Residue swaps in a minibinder against a Leptospiraceae anti-sigma factor antagonist

The starting design is a helical minibinder of 74 residues that lays its first two helices against the target, an anti-sigma factor antagonist from Leptospiraceae. All structures and binding outcomes described here are computed, and none has been measured.

Target sequence: MENFNTEILTEGTTCTIRIQGSISLKNAFALKELIIKKHGEGFTEIILDFSGDAYLDSSGIGAIFNSQKYVTERNGSLKLKNISRDVMTILKIANLDKHLDIIR

Starting design: GDDFDENLTDDEKVFLLFDKGLKKLFEKVMKAEEKDEELAKKLKKKFRKFFEVQNKLFDGEDYKDVLKELLELQ

Predicted structure:
């Protein structure tokens, strides 16, 4: 169901999901479902960490945006860490860079 | 796997169509930004609209309705 690996680190109510591999059409839904699951487990802050050579396309960005909408509507937060230059360019074109909480 | 073309579900096919269209629009935006500021602005608006319509599939909207919107955007 996925072509990416995750390493999950928790601290208090913060869940950091380090992503390795490619997030594309077939596994973009799996990323959304993982985020929703962790929020439902009580983690109010979720951090997606892309330092592990993660690759995103428009489908992956769509999953992240949709997940952020879900989480923020339910009093949580979703933050993005270590976003690549290419992904940042796509976010700016989509006008999402101002609406997503991007760290570093 | 042999789920290339024949084993894709209909909603996966719709995602693929959007992904291809968004990649082409992204390339056009990048070229236009060097040459024609007004064209780049128009292409960015089209890119955002395509992205918004694709995102409806994550909201659980019927892929047939989403496909209809895609065809109207082209």
């Amino acid at each position: 169901m996925e072509n990416f690996n995750t390493e999950i680190l928790t601290e208090g109510t913060t869940c950091t999901i380090r992503i390795q591999g490619s997030i594309s059409l077939k596994n973009a839904f799996a990323l959304k479902e993982l985020i929703i699951k962790k929020h439902g487990e009580g983690f109010t802050e979720i951090i997606l960490d892309f330092s592990g050579d993660a690759y995103l396309d428009s489908s992956g960005i769509g999953a992240i945006f949709n997940s952020q909408k879900y989480v923020t509507e339910r009093n949580g937060s979703l933050k993005l860490k270590n976003i690549s230059r290419d992904v940042m360019t796509i976010l700016k074109i989509a006008n999402l860079d101002k609406h997503l909480d991007i760290i570093r | 796997g042999d789920d290339f073309d024949e084993n894709l579900t209909d909603d996966e096919k719709v995602f693929l169509l959007f992904d291809k269209g968004l990649k082409k629009l992204f390339e056009k935006v990048m070229k236009a930004e060097e040459k024609d500021e007004e064209l780049a602005k128009k292409l960015k608006k089209k890119f955002r609209k395509f992205f918004e319509v694709q995102n409806k599939l994550f909201d659980g909207e019927d892929y047939k309705d989403v496909l209809k919107e895609l065809l109207e955007l082209q």

On binder helix 1, F15 rests against target L25 and F29, while D19 hydrogen-bonds to target S58 beside the like-charged target D57. Binder F26, V29, M30 and F47 cover a mostly nonpolar patch formed by target T89, I90, I93 and A94. Along binder helix 2, R48 bonds to the backbone of target I93, F51 meets target I61, G62 and L96, and F58 lies between target F29 and the helix carrying G62 and A63. Binder N55 and D59 hydrogen-bond to target N66, and D59 forms a salt bridge with target K69.

Round 1 tests E12K/R48L, and with these swaps in place, predicted binding falls. Binder E12, on helix 1, only grazes target L25, whereas R48 bonds to the target backbone and lies against target A94 and N95. Leucine cannot make that side-chain hydrogen bond, which may be the cost. However, the variant cannot be placed reliably on the target, and neither swap is tested alone. The starting design remains the running best.

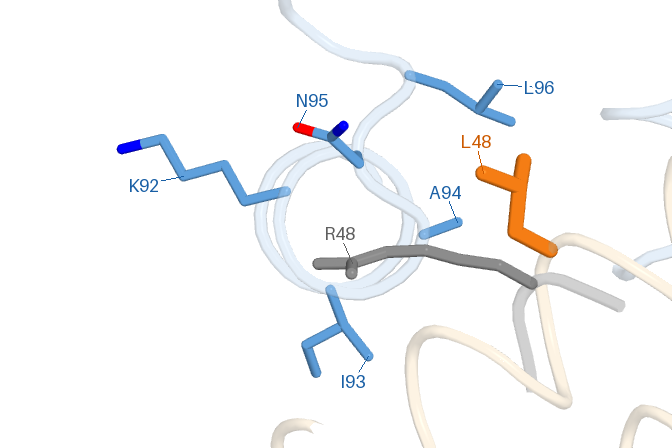
Binder swap R48L beside target I93, A94 and N95, with the old side chain in gray, the new one in orange and target residues in blue. The close-ups each come from a single predicted structure, whose polar contacts are dashed; a bond that most other predictions lack is treated as absent in the text.

Should the binder carry F15L/D19E, as in round 2, its affinity is predicted to rise sharply. The smaller L15 keeps target F29 but releases target L25. Binder E19 remains near the negative charge of target D57, yet now rests against that residue and bonds to the backbone of target S58 as well as its side chain. Glutamate's extra methylene plausibly supplies the reach, though the credit cannot be divided between the swaps. Binder D11 also gains contact with target F29, and binder N55 with target F65. Both swaps are carried forward.

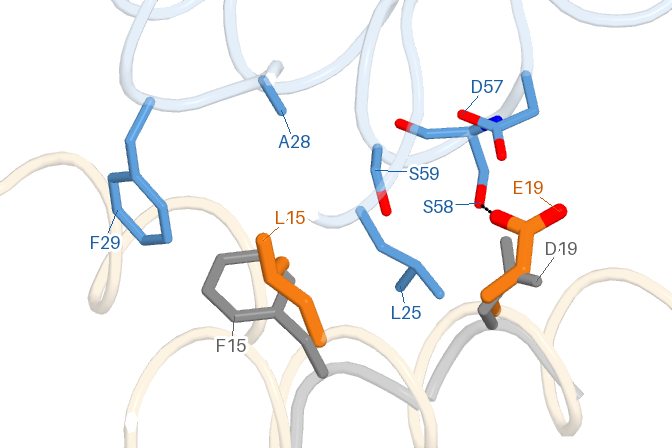
Binder swaps F15L/D19E with target L25, F29, D57 and S58.

When F51L/L57S is applied in round 3, modelled binding weakens greatly, and the swaps are dropped. Both lie on helix 2. In the running best, F51 sits among target S58, I61, A94 and L96, while L57 only brushes target F29. Leucine may be too small to fill the space left by the aromatic ring, but no dependable bound arrangement emerges, and the serine could also contribute.

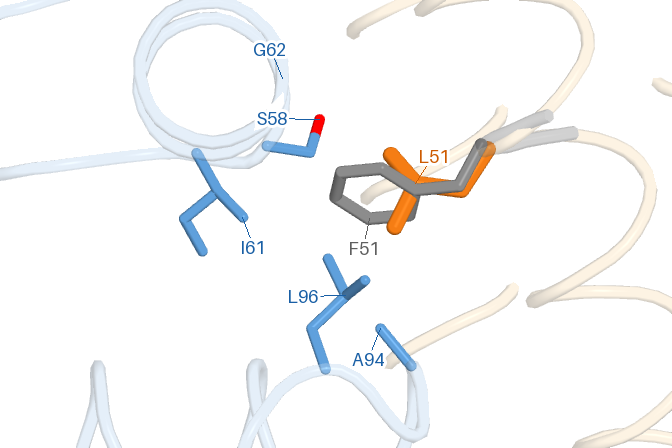
Binder swap F51L with target S58, I61, A94 and L96.

For L57M/F58Y in round 4, the computed verdict is strongly unfavorable. Binder M57 finds no lasting contact. Y58 keeps most neighbors of the original ring and bonds to the backbone of target S59, but loses target A28. Binder N55 also loses target F65 and its bond to target N66, and binder D11 leaves target F29. The added hydroxyl may shift the ring within a site suited to a nonpolar group. Neither swap is kept.

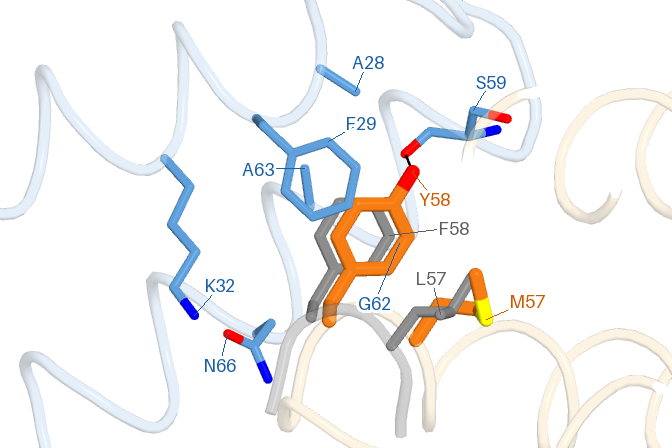
Binder swaps L57M/F58Y with target A28, F29, S59, G62, A63 and N66.

Round 5 introduces L15K, and owing to this swap the complex is expected to weaken markedly. The lysine touches both target L25 and F29, but binder D11 and N55 lose the same contacts as in round 4. Placing a charge against these hydrophobic side chains probably costs more than the added contact returns. The running best keeps L15.

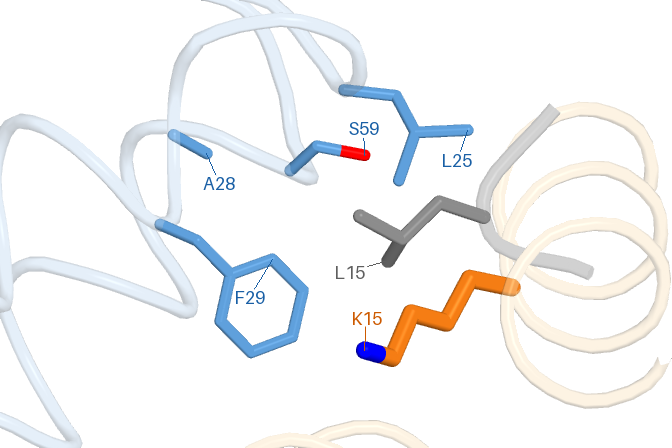
Binder swap L15K with target L25, A28, F29 and S59.

With L8I/D59L in place in round 6, predicted binding falls steeply. L8, in the binder loop before helix 1, lies against target K26, which isoleucine hardly reaches, and binder D11 again leaves target F29. On helix 2, L59 gives up the hydrogen bond to target N66 and the salt bridge to target K69. Since separate parts of the interface change together, the loss cannot be assigned to either swap, and both are discarded.

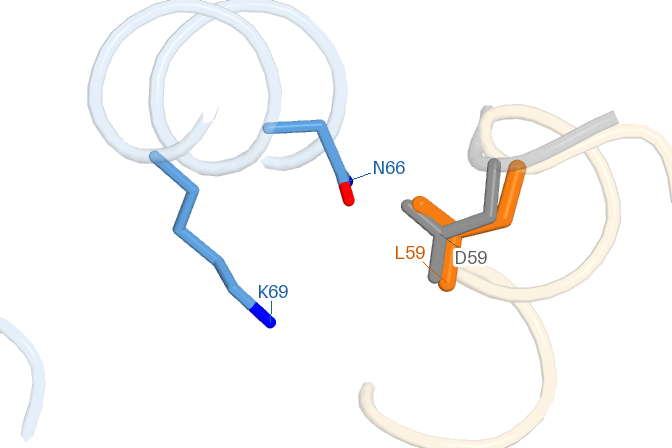
Binder swap D59L with target N66 and K69.

Should the binder carry M30I, the swap in round 7, its affinity is expected to rise. On helix 1, methionine skims target T89 and I93, and isoleucine skims only I93. Elsewhere, binder L16 loses target L25 and binder D59 loses its salt bridge, so the contacts do not explain the gain. M30I joins the running best.

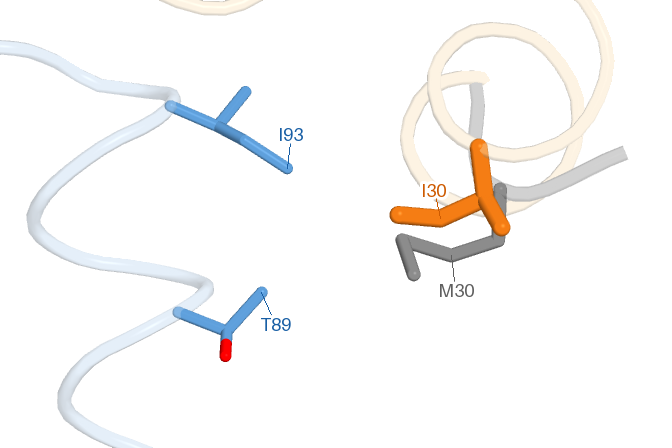
Binder swap M30I with target T89 and I93.

When N7F/F58H is applied in round 8, the hold on the target is predicted to weaken greatly. Binder loop position 7 goes from a faint touch on target K26 to a hydrogen bond made through its own backbone. H58, like the earlier tyrosine, bonds to the backbone of target S59 and loses target A28, again suggesting that a polar ring suits this site poorly. Binder L8 and L15 also lose target L25, and binder D11 loses target F29. The running best is unchanged.

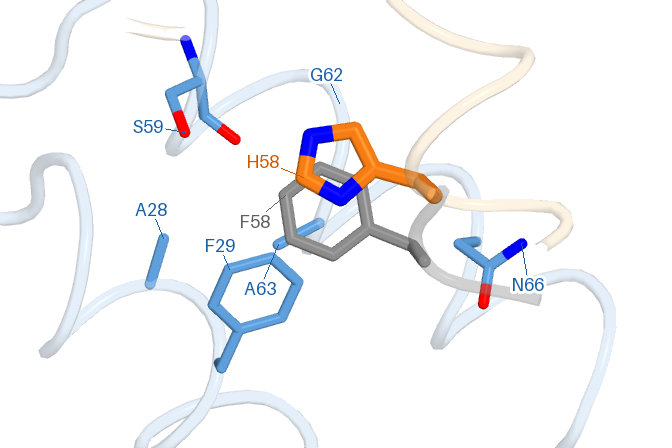
Binder swap F58H with target A28, F29, S59, G62, A63 and N66.

For E12Q/D59I in round 9, the computed verdict is neutral, and the pair is not adopted. Binder E12 lies against target L25 and K26, while Q12 keeps L25, reaches target F29 and bonds to the K26 backbone. Binder I59 loses the hydrogen bond to target N66. With contacts also gained and lost elsewhere, the effects may cancel, or the polar contacts of D59 may simply matter little.

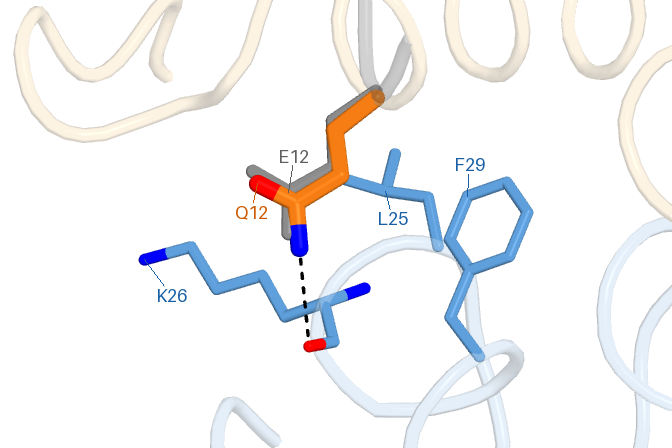
Binder swap E12Q with target L25, K26 and F29.

Round 10 introduces E12R/L16H on helix 1, and owing to these swaps the modelled complex weakens. R12 leaves target L25 and forms a salt bridge with target E2, while H16 sits more closely against L25 than leucine does. Binder D59 also regains target K69. Surface salt bridges often return little because water competes for the charges, and histidine may be a poor partner for a nonpolar side chain, but neither explanation is isolated. Both swaps are dropped.

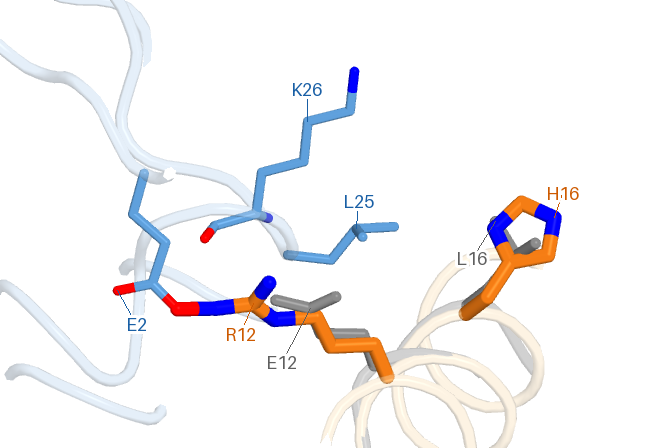
Binder swaps E12R/L16H with target E2, L25 and K26.

With K44Y in place in round 11, predicted binding stays about level. The lysine on helix 2 scarcely reaches target I93, whereas tyrosine settles against it, and binder L16 regains target L25. Other binder side chains already surround target I93, so further cover may add little. The running best keeps K44.

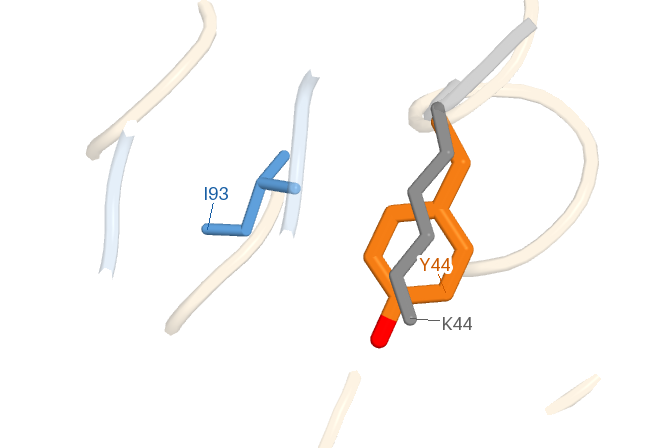
Binder swap K44Y with target I93.

Should the binder carry E12Y, as in round 12, its affinity is predicted to fall sharply. Tyrosine touches target L25 and K26 just as glutamate does, but binder L8 loses both residues and binder D11 loses target F29. The bulky ring may crowd out the neighboring loop, a cost that new contacts from binder L16 and E19 to target L25 apparently do not repay. E12 is retained.

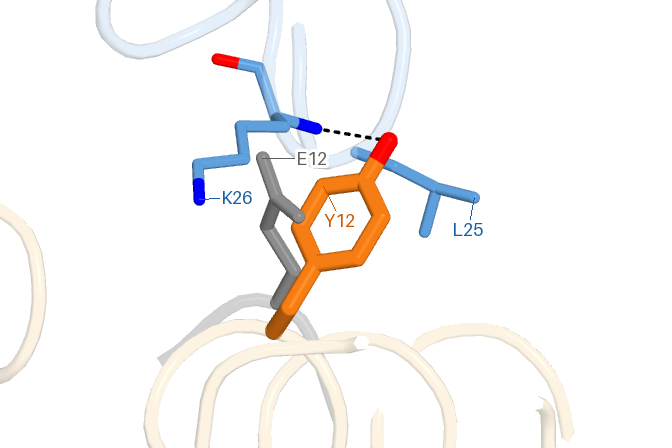
Binder swap E12Y with target L25 and K26.

When L67K is applied in round 13, binding is expected to strengthen. Position 67 lies on binder helix 3, where neither side chain keeps in contact with the target. Elsewhere, binder L15 gains target S59, binder L16 gains target L25, and binder D59 recovers its salt bridge to target K69. The effect is presumably indirect, perhaps through the way the binder helices settle together. L67K is carried forward.

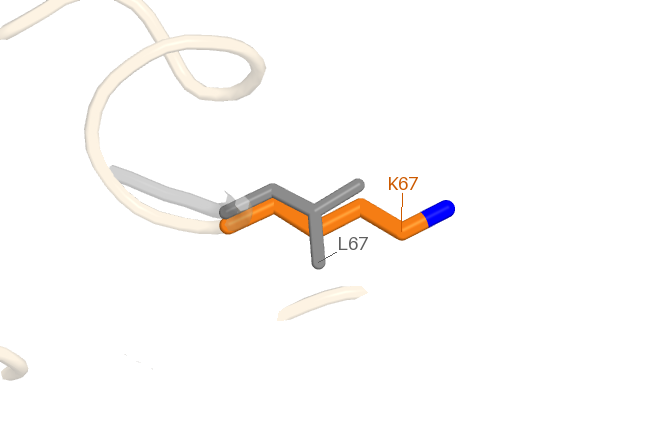
Binder swap L67K, with no target residue close enough to be drawn.

For N55I in round 14, the computed verdict is strongly unfavorable. Isoleucine stays against target F65 and N66 and adds target G62, but cannot hydrogen-bond to N66 as asparagine does. Binder Q54 gains a bond to target S59, while the distant binder L8 and D11 lose their contacts. The small amide probably helps seat helix 2 in a way that a branched nonpolar side chain cannot. N55 is retained.

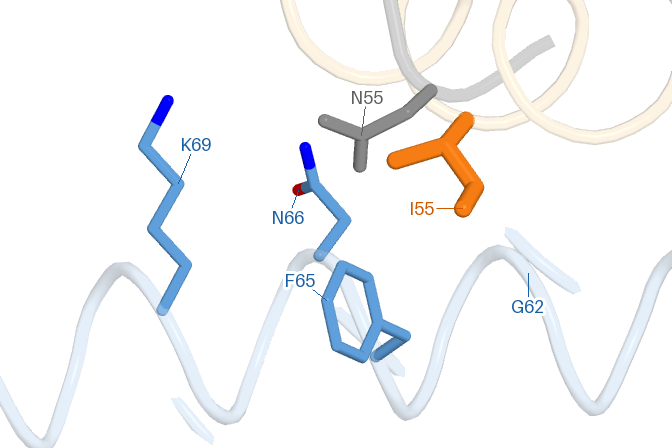
Binder swap N55I with target G62, F65, N66 and K69.

Round 15 introduces F58H alone, and owing to this swap the complex is predicted to weaken greatly. Phenylalanine fits against target A28, F29, G62, A63 and N66, whereas the histidine variant has no reliable placement on the target. Histidine is thus damaging without the N7F of round 8. A surface built largely from alanine, glycine and phenylalanine probably offers a polar ring little in return for shedding water. F58 stays.

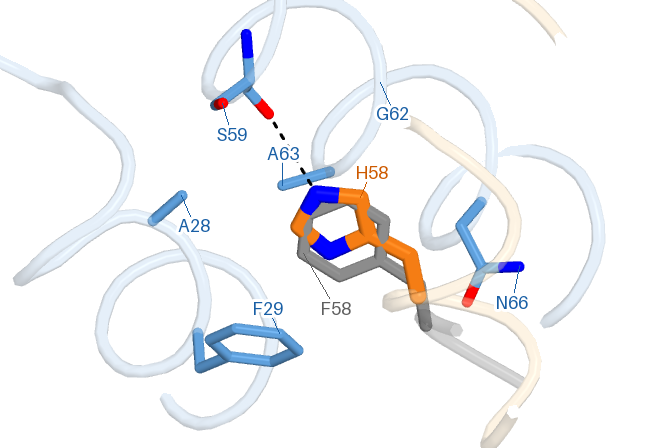
Binder swap F58H among target A28, F29, G62, A63 and N66.

With G21K in place in round 16, modelled binding falls. Neither residue at this helix 1 position holds a target contact. Nearby binder E19, however, moves toward target L25, giving up its close fit against target D57 and its bond to the backbone of target S58. Binder E12 trades target L25 for F29. A long side chain in place of glycine may alter how the helix sits, and the swap is dropped.

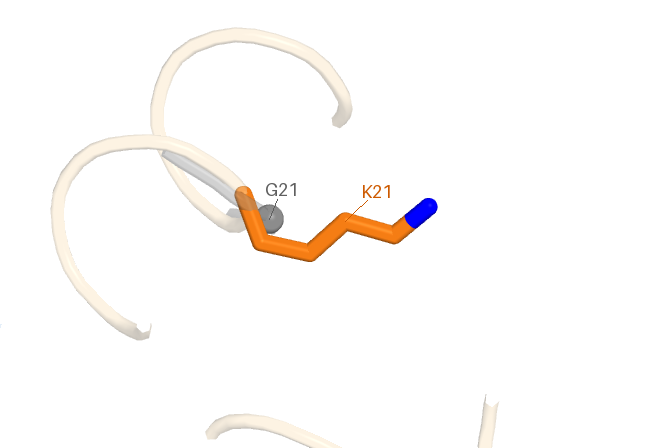
Binder swap G21K, with no target residue near enough to be shown.

Should the binder carry K28R, as in round 17, its affinity is expected to hold roughly steady. The swap preserves a positive charge at a helix 1 position where neither residue engages the target, which likely explains the lack of effect. It is not adopted.

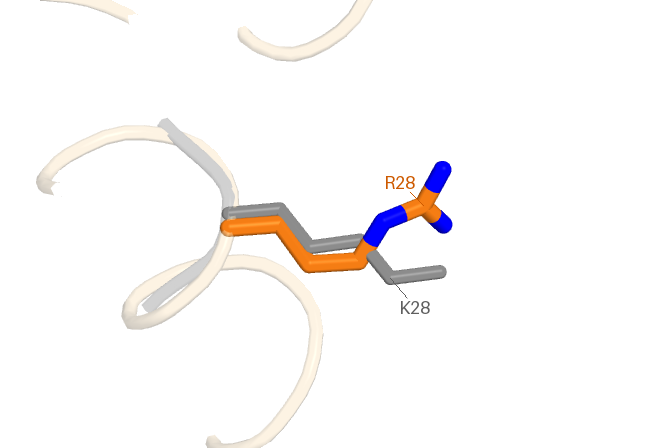
Binder swap K28R, with no target residue within drawing range.

The best design overall is the one from round 13. It carries F15L/D19E/M30I/L67K and is predicted to bind far better than the starting design, with a confidently modelled interface.

Final design: GDDFDENLTDDEKVLLLFEKGLKKLFEKVIKAEEKDEELAKKLKKKFRKFFEVQNKLFDGEDYKDVKKELLELQ

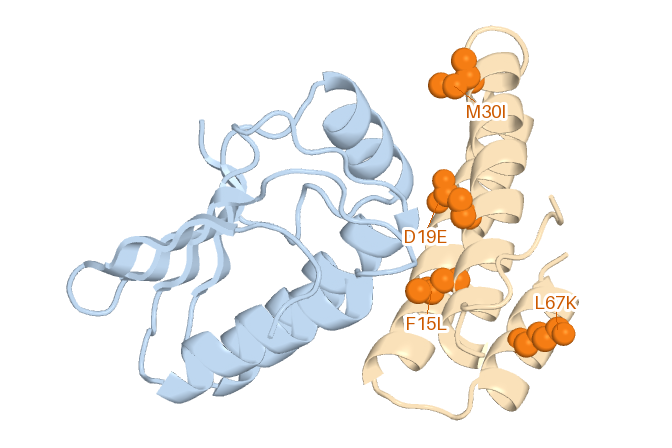
The whole final complex, with the target in pale blue, the binder in pale orange and the side chains of F15L/D19E/M30I/L67K as orange spheres.

Against this target, the predictions favor a binder that covers the nonpolar surfaces with nonpolar side chains. Binder position 58 prefers phenylalanine against target A28, F29, G62 and A63, and position 15 prefers leucine to lysine against target L25 and F29. Binder F26, V29, F47 and F51 cover the patch around target I90, I93 and A94, with R48 bonding to the backbone there. Of these, only F51 and R48 are varied, each alongside another swap and each with a predicted loss.

The favored polar groups are asparagine at binder position 55, bonded to target N66, and glutamate at position 19, bonded to target S58, although E19 is supported only jointly with L15. The predictions also favor keeping binder L8 and D11 seated on target L25, K26 and F29. Every large predicted loss that yields a reliable structure separates binder D11 from target F29, though that may be a symptom rather than a cause. Binder D59 appears more negotiable, and I30 and K67 are favored despite making little or no direct contact. The predictions argue against a polar ring at binder position 58, a positive charge at 15, a branched nonpolar residue at 55, a bulky aromatic at 12 and lysine at 21, even where such swaps create new contacts.